# Fitting an antibody to an archaeal ParE toxin

How does an antibody grip a patch where greasy side chains lie among lysines, carboxylates and amides? That was the problem posed by this largely helical site on ParE, the toxin of an archaeal type II toxin-antitoxin system (parDE). Covering hydrocarbon is favorable, but polar groups buried alongside it need new partners.

Target sequence: MLLNIMYEIRSIPLFDDVFSKIIPLNKQDDFKRRILKLSENPYAGKPLGYKYLREIKLDKFRVYYMVFDKEVIVLLITVSDKKTQKKTIDFIKQNTHLFKEIVKNINNKGVM

Starting antibody Fv: VH: QVQLQESGPGLVKPSETLSLTCTVSGGYDIYDIWSWIRQPPGKGLEWIGYILYASITIYNPSLKSRVTISVDTAKNQFSLNLNSVTAADTAVYYCARLGQGDEDEEKPYNYMDVWGQGTPVTVSS VL: DIVMTQSPLSLPVTPGEPASMSCRSSQSVLSDIGLNYLDWYLQKPGQSPQLLIYLASNRASGVSDRFSGSGSGTNFTLKISRVEAEDVGVYYCMQRSLPPITFGPGTKVDIK

Here is the predicted structure of the unmutated complex.
């Protein structure tokens, strides 16, 4: 019998603020519902050079996230459009250690 | 061109709080990492901590219990508070940006890495 | 903490000749994506540090092609192909692979 593992969707303050500022208000609920599907299929997004670093395309926007299989967490990092995609990917890649530390603190029930 | 300038008192009494501000001019990028570094007289560089996007902070464990870094985006400033200072906290304090380059440039990484001029702080009675 | 060491601590140089200095880390700064999170800074007398080399081998904007960086993992080298008088100062390596960010003790370059 195969069991579906449901990943917890978590976000960082960068994601929350960028999402609220650049995604049209009338699309935000729909985009949130589409993002929540990652809880059932965290690897649905396009890999960005690593298995754990992914993007999903929502209309003209990209949502960037990391998958943490051990912690069973999807961490939402930020949002971009096509024009800023490379800059955003480069930023995330240079700072993966920061995002890993954030997830460790969630798993230890620490507040950071 | 981005420029950083530290400001704050140059003399702080022991047990009090050191408060410094870094003013950012010439632009702000949400992906820039804003950092504080210090250099005791005649010694090397010590990283204090950094802040990403107003709220995600990482501090040097040696200072974590005493340090707070915060951002005021309306004023284009970020700040350092260091509590309960001693003579060991006497140093030149630098603010710095660890940004990434624009993809329209030939060098997409660290094209815009910038340091302030530094501000000396003495902890003395 | 990742401990950074540099040698030599003092490097007297002759203008027009090459110079070389090394930096070692107590553990690898090479990421899973093949990036070495190792930067080099020059602090000229009376000045704040300035970036020379980022990610082990990339020259920062405006830095002379006389400077080159190499190395991977735990062992890194900075070379100056032809020393000039304005190269005097202290050269620091820095790792940003794992917090806390740490600097080496510096190599002081002086004209003999």
């Amino acid at each position: 019998m195969l069991l579906n593992i449901m990943y917890e969707i978590r976000s960082i303050p960068l994601f929350d603020d960028v999402f609220s500022k650049i995604i049209p208000l009338n699309k935000q609920d729909d985009f949130k519902r589409r993002i929540l599907k990652l809880s059932e299929n965290p690897y649905a997004g396009k890999p960005l050079g690593y298995k754990y670093l992914r993007e999903i395309k929502l209309d003209k926007f990209r949502v960037y996230y990391m998958v943490f299989d051990k912690e069973v967490i999807v961490l939402l990092i930020t949002v971009s459009d096509k024009k800023t995609q490379k800059k955003t990917i480069d930023f995330i890649k240079q700072n993966t250690h920061l995002f890993k530390e954030i997830v460790k603190n969630i798993n230890n029930k620490g507040v950071m | 061109q981005v420029q950083l300038q530290e400001s704050g008192p140059g003399l702080v009494k022991p047990s009090e709080t050191l408060s410094l501000t870094c003013t950012v001019s010439g632009g702000y990028d949400i992906y820039d990492i804003w950092s504080w570094i210090r250099q005791p007289p005649g010694k090397g560089l010590e990283w204090i901590g950094y802040i990403l996007y107003a709220s995600i902070t990482i501090y040097n464990p040696s200072l974590k219990s005493r340090v707070t870094i915060s951002v005021d985006t309306a004023k284009n400033q970020f700040s350092l508070n260091l509590n309960s200072v001693t003579a060991a906290d006497t140093a030149v304090y630098y603010c710095a940006r660890l940004g990434q380059g624009d993809e329209d440039e030939e060098k997409p990484y660290n094209y815009m890495d910038v340091w302030g001029q530094g501000t000396p702080v003495t902890v003395s009675s | 903490d990742i401990v950074m060491t540099q040698s030599p601590l003092s490097l007297p140089v002759t203008p027009g000749e090459p110079a070389s200095m090394s930096c070692r880390s107590s553990q690898s700064v090479l990421s899973d994506i093949g990036l070495n999170y190792l930067d080099w800074y020059l602090q000229k007398p009376g000045q704040s540090p300035q970036l020379l080399i980022y990610l082990a081998s990339n020259r920062a904007s405006g830095v002379s092609d006389r400077f080159s960086g190499s190395g991977s993992g735990t062992n890194f080298t900075l070379k100056i192909s032809r020393v000039e008088a304005e190269d005097v100062g202290v050269y620091y390596c820095m790792q940003r692979s794992l917090p806390p960010i740490t600097f080496g003790p510096g190599t002081k370059v002086d004209i003999k």

All structures and effects were computed, not measured by experiment. Antibody residues are marked HC (heavy chain) or LC (light chain) and numbered sequentially along each chain; unmarked residues belong to the target. Each step altered the best design so far, called the template, and was compared with it.

## 1. HC Tyr53

Let's talk about leucine in place of HC Tyr53. It was predicted to hurt binding badly. In CDR-H2, the tyrosine had rested against Leu14 and hydrogen-bonded to Asp17. The variant gave no reliable model of the complex, perhaps because leucine offered neither the ring nor the hydroxyl. The template stayed.

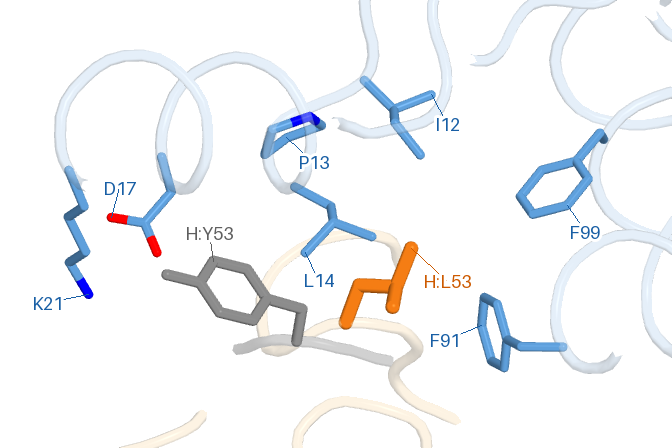
Leucine in place of HC Tyr53 near Leu14 and Asp17, with the old side chain gray, the new one orange and target residues blue. Here and below, any dashes link polar atoms that lie close in one sampled model; the text counts only contacts that most of the models share.

## 2. HC Tyr31

With valine in place of HC Tyr31, predicted affinity fell sharply. This CDR-H1 tyrosine had touched Leu14, Lys87, Thr88 and Phe91 and hydrogen-bonded to Thr88. No dependable binding arrangement emerged for valine, which was probably too short to fill the space. It was discarded.

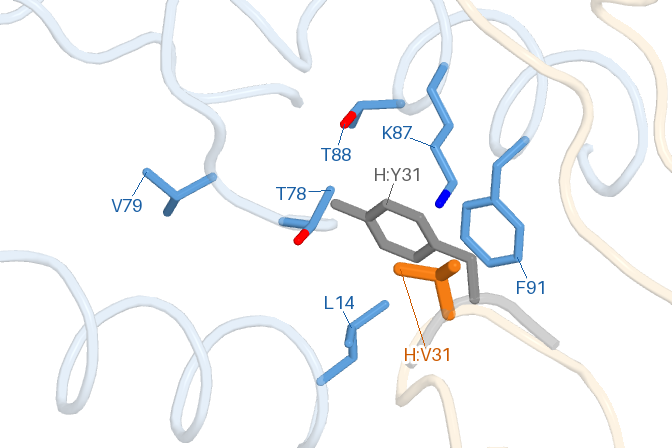
Valine in place of HC Tyr31, overlaid on the earlier pose beside Leu14, Thr88 and Phe91.

## 3. HC Asp29 and Pro108

The variant with proline in place of HC Asp29 and arginine in place of HC Pro108 was expected to bind far less strongly. The aspartate had formed a salt bridge with Lys87, while the CDR-H3 proline had no consistent contact. The complex could not be modelled reliably. Losing an acid and adding a base may both have suited this lysine-rich edge poorly; neither was kept.

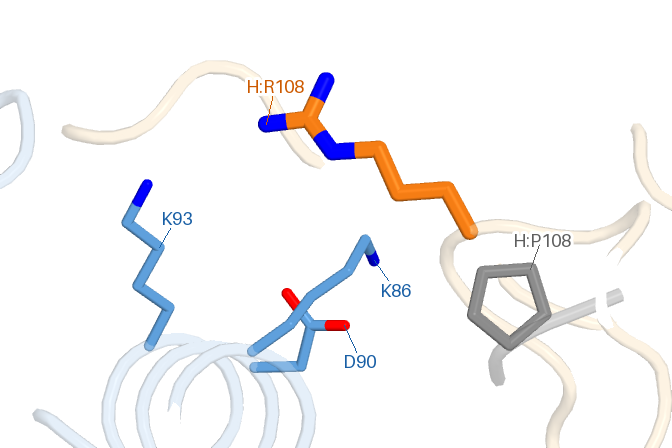
Arginine in place of HC Pro108, overlaid on the earlier pose near Lys86, Asp90 and Lys93.

## 4. HC Glu106 and Asn110

Consider aspartate in place of HC Glu106 and glutamine in place of HC Asn110. Together they helped predicted binding. Neither original CDR-H3 residue had engaged the target consistently. Now the aspartate grazed Lys86 and the glutamine lay against Gln94, plausibly thanks to its extra methylene. Their contributions were not separated, and both entered the template.

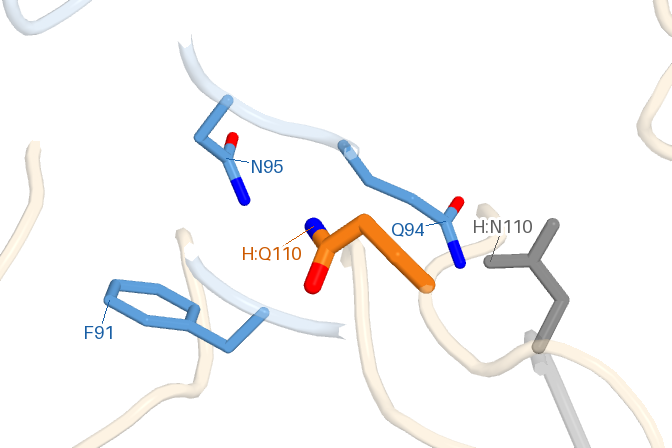
Glutamine in place of HC Asn110 near Gln94 and Asn95, with the old binder overlaid on the new pose.

## 5. HC Gln100

With methionine in place of HC Gln100, predicted affinity rose. In the template, this CDR-H3 glutamine had only brushed Lys87; methionine settled against both Lys87 and Phe91. A flexible, nonpolar chain probably suited the aromatic ring and the lysine's hydrocarbon stem better than an amide did. Although LC Ile33 lost a backbone hydrogen bond to Tyr50, methionine was carried forward.

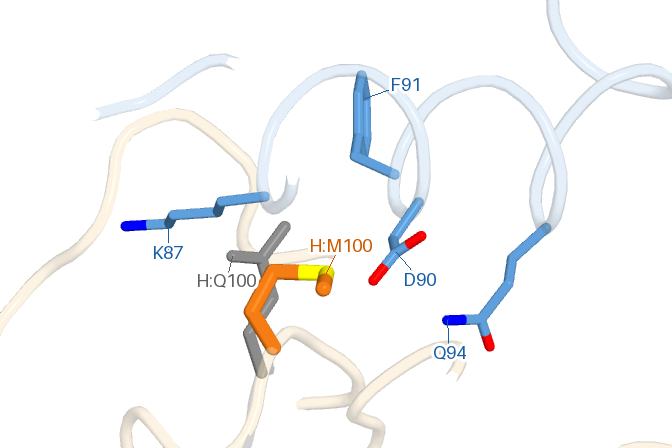
Methionine in place of HC Gln100, beside Lys87 and Phe91.

## 6. LC Ile101

The variant with phenylalanine in place of LC Ile101 was expected to bind about as strongly as the template. The new CDR-L3 ring reached His97, where isoleucine had made no lasting contact, and LC Asp32 gained a backbone hydrogen bond to Tyr50. However, HC Tyr31 lost packing with Thr78, as did HC Tyr109 and LC Tyr37 with Gln94. The changes apparently cancelled, and isoleucine stayed.

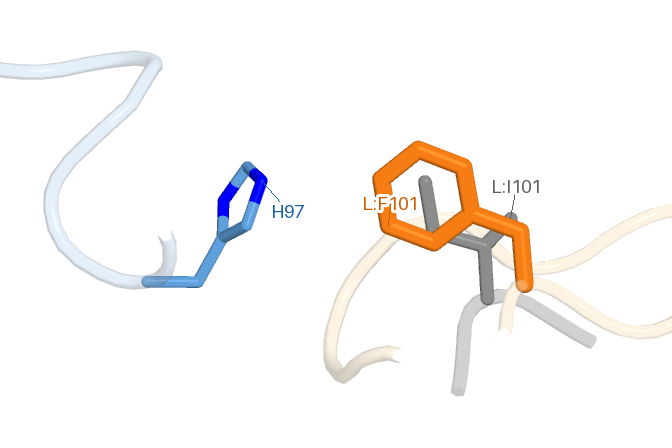
Phenylalanine in place of LC Ile101, beside His97.

## 7. HC Glu103, Tyr109 and Tyr111

Take tyrosine in place of HC Glu103, arginine in place of HC Tyr109 and isoleucine in place of HC Tyr111, all in CDR-H3. They left predicted binding essentially unchanged. Where glutamate had skimmed Lys87, tyrosine covered Lys86, Lys87 and Asp90, hydrogen-bonding to the last. Arginine, though, traded packing with Lys93 and Gln94 for a glancing touch of Gln94, and HC position 111 remained unengaged. Elsewhere, the LC gained hydrogen bonds to Tyr50 and Tyr52, while HC Tyr31 lost Lys87. None was adopted.

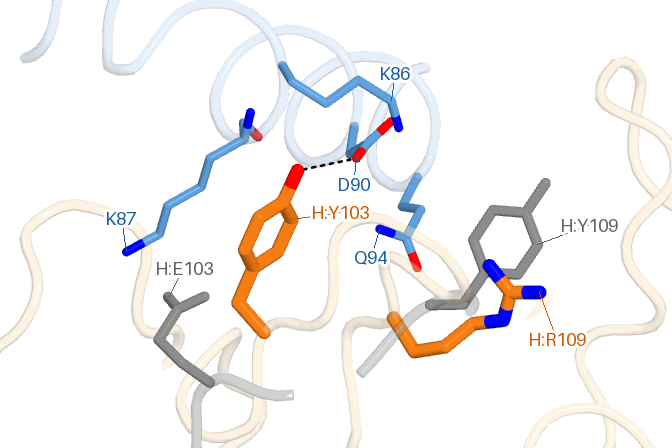
Tyrosine in place of HC Glu103 and arginine in place of HC Tyr109 near Lys86, Lys87, Asp90 and Gln94, with the old binder overlaid on the new pose.

## 8. HC Tyr31 and LC Leu35

With methionine in place of HC Tyr31 and glutamine in place of LC Leu35, predicted affinity dropped steeply. The tyrosine had by now hydrogen-bonded to both Thr78 and Thr88, and the CDR-L1 leucine had leaned on Lys93. No trustworthy complex emerged, so either loss might have been responsible. Both substitutions were dropped.

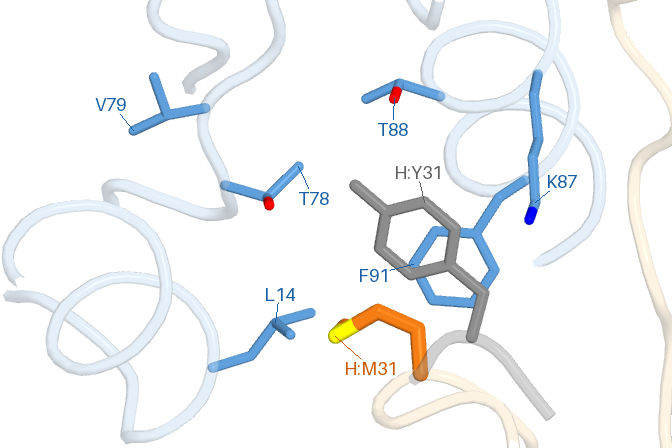
Methionine in place of HC Tyr31, overlaid on the earlier pose near Thr78, Thr88 and Phe91.

## 9. HC Pro108 and LC Leu98

The variant with tyrosine in place of HC Pro108 and glutamine in place of LC Leu98 was expected to bind more strongly. Proline had hardly reached Lys86 and Asp90. Tyrosine spread over both and Lys87, and made backbone hydrogen bonds with Asp90 and Gln94. Unlike proline, it had a backbone NH to offer. LC Leu35 also reached Gln94, while HC Tyr109 lost that packing and HC Tyr31 lost Lys87.

LC position 98 had no stable contact either way, making tyrosine the likelier, though unproven, cause. Both were retained.

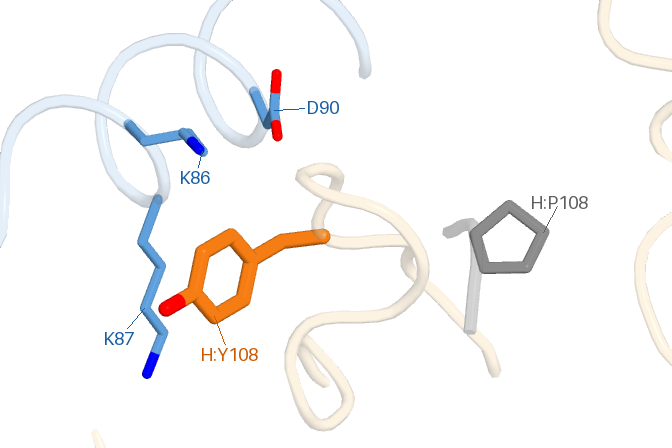
Tyrosine in place of HC Pro108 near Lys86, Lys87 and Asp90, with the old binder overlaid on the new pose.

## 10. HC Ile56, LC Val29 and LC Ile33

Let's turn to serine in place of HC Ile56, leucine in place of LC Val29 and aspartate in place of LC Ile33. They improved predicted binding. Serine exchanged packing with Ile102 for faint contacts with Ile12, Pro13 and Ile102. Aspartate gave up Lys93 and Gln94 for a backbone hydrogen bond to Tyr50, and LC position 29 stayed unengaged. HC Gln110 regained packing with Gln94 as LC Leu35 lost it. These contacts did not clearly explain the gain, but all three joined the template.

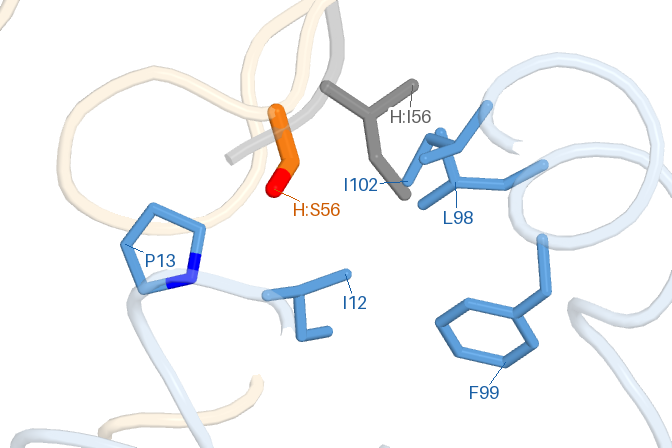
Serine in place of HC Ile56, near Ile12, Pro13 and Ile102.

## 11. HC Ser55

With alanine in place of HC Ser55, predicted affinity roughly matched the template's. Alanine sat more snugly against Pro13 than the CDR-H2 serine had, but the added nonpolar contact was probably too small to matter. Serine remained.

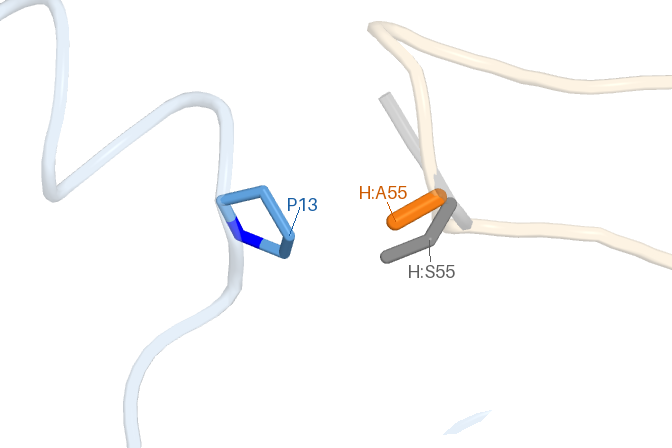
Alanine in place of HC Ser55, beside Pro13.

## 12. HC Ile30

The variant with proline in place of HC Ile30 was expected to bind about equally well. Packing between this CDR-H1 position and Leu14 dwindled to a light touch, suggesting that the contact contributed little. The template was unchanged.

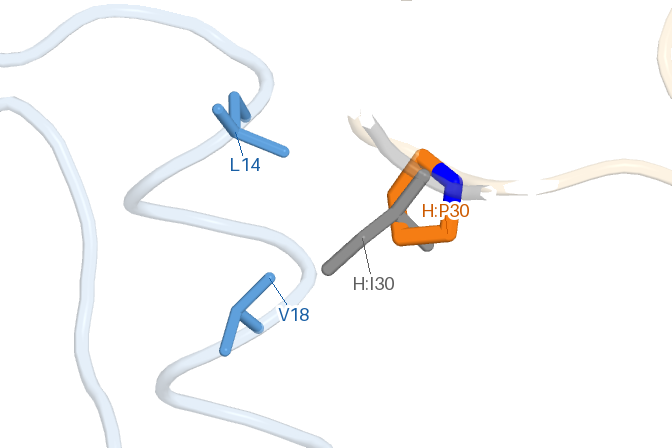
Proline in place of HC Ile30, near Leu14 and Val18.

## 13. HC Tyr109

Consider phenylalanine in place of HC Tyr109. It made little difference to predicted binding. Both rings merely grazed Gln94, so the hydroxyl seemed dispensable in this template. Tyrosine was left in place.

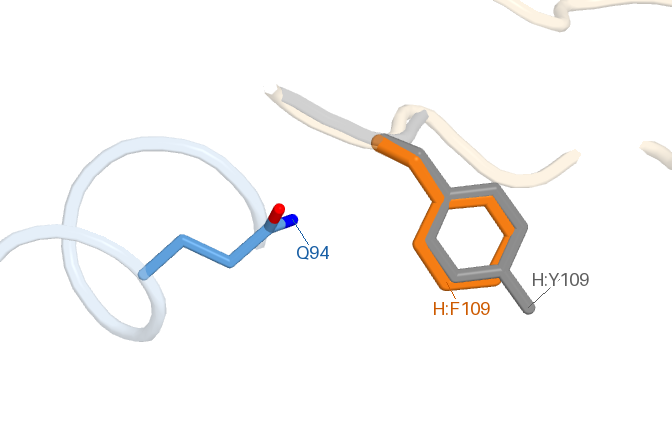
Phenylalanine in place of HC Tyr109, near Gln94.

## 14. HC Lys107

With serine in place of HC Lys107, predicted affinity held about level. The CDR-H3 lysine had lain against Asp90, whereas serine only skimmed Lys86 and Asp90, and HC Gln110 lost its packing with Gln94. The contacts did not explain why these losses cost so little. Lysine stayed.

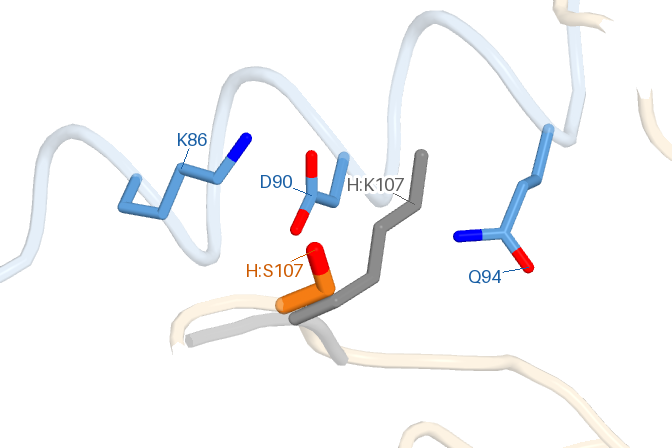
Serine in place of HC Lys107, near Lys86, Asp90 and Gln94.

## 15. HC Ile30, Tyr31 and Ala54

The variant with proline in place of HC Ile30, leucine in place of HC Tyr31 and lysine in place of HC Ala54 was expected to bind about as strongly as the template. Proline again loosened contact with Leu14. Leucine kept only Phe91, losing the tyrosine's other packing and both threonine hydrogen bonds. Lysine, replacing an alanine that had brushed Pro13, formed a salt bridge with Asp17. That may have compensated, or leucine may simply have fitted better than valine or methionine. None was carried forward.

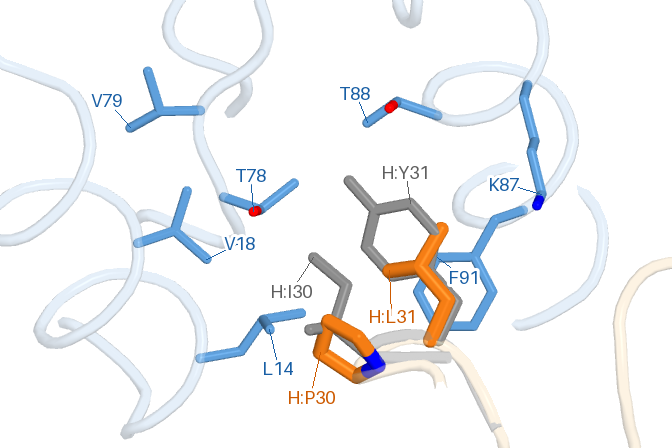
Leucine in place of HC Tyr31 and proline in place of HC Ile30, near Leu14, Thr78, Thr88 and Phe91.

## What this target wanted

The best design came from step 10, combining the substitutions of steps 4, 5, 9 and 10. It was predicted to bind far better than the starting antibody, with a reliably modelled interface.

Final sequence: VH: QVQLQESGPGLVKPSETLSLTCTVSGGYDIYDIWSWIRQPPGKGLEWIGYILYASSTIYNPSLKSRVTISVDTAKNQFSLNLNSVTAADTAVYYCARLGMGDEDEDKYYQYMDVWGQGTPVTVSS VL: DIVMTQSPLSLPVTPGEPASMSCRSSQSLLSDDGLNYLDWYLQKPGQSPQLLIYLASNRASGVSDRFSGSGSGTNFTLKISRVEAEDVGVYYCMQRSQPPITFGPGTKVDIK

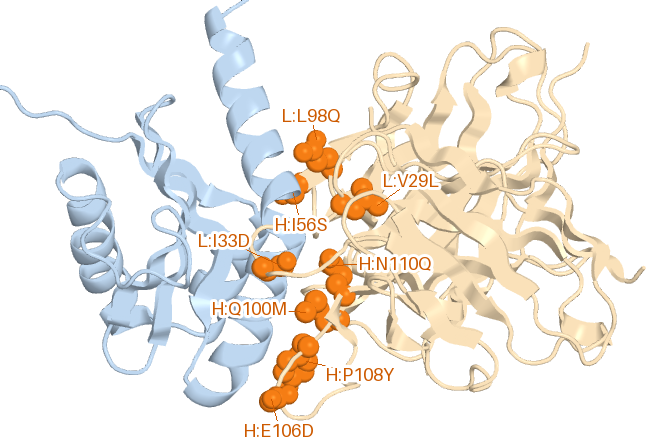
The whole final complex, with the target pale blue, the binder pale orange and side chains differing from the start as orange spheres.

The predictions favored nonpolar cover for Leu14, Phe91 and Leu98, with polar partners alongside. Tyrosine supplied both at HC 53, bonding to Asp17, and at HC 31, bonding to Thr78 and Thr88. HC Tyr50, Leu52 and Ile58 covered Leu98, though they were never varied. The clearest single gain was flexible, nonpolar methionine at HC 100, against Lys87 and Phe91.

Along the helix from Lys86 to Asn95, the favored designs had an acid at HC 29, aspartate at HC 106, an aromatic ring at HC 108 and a long amide at HC 110, although none was tested alone. The LC contributed at Tyr50, Gln94 and His97, while HC 30, 55, 107 and 109 tolerated the substitutions tried.

The predictions argued against leucine at HC 53, valine at HC 31, and removing the HC 29 acid while adding arginine at HC 108. Methionine at HC 31 fared poorly in company, and leucine there was tolerated in a variant that also gained a salt bridge, leaving tyrosine the best-supported choice.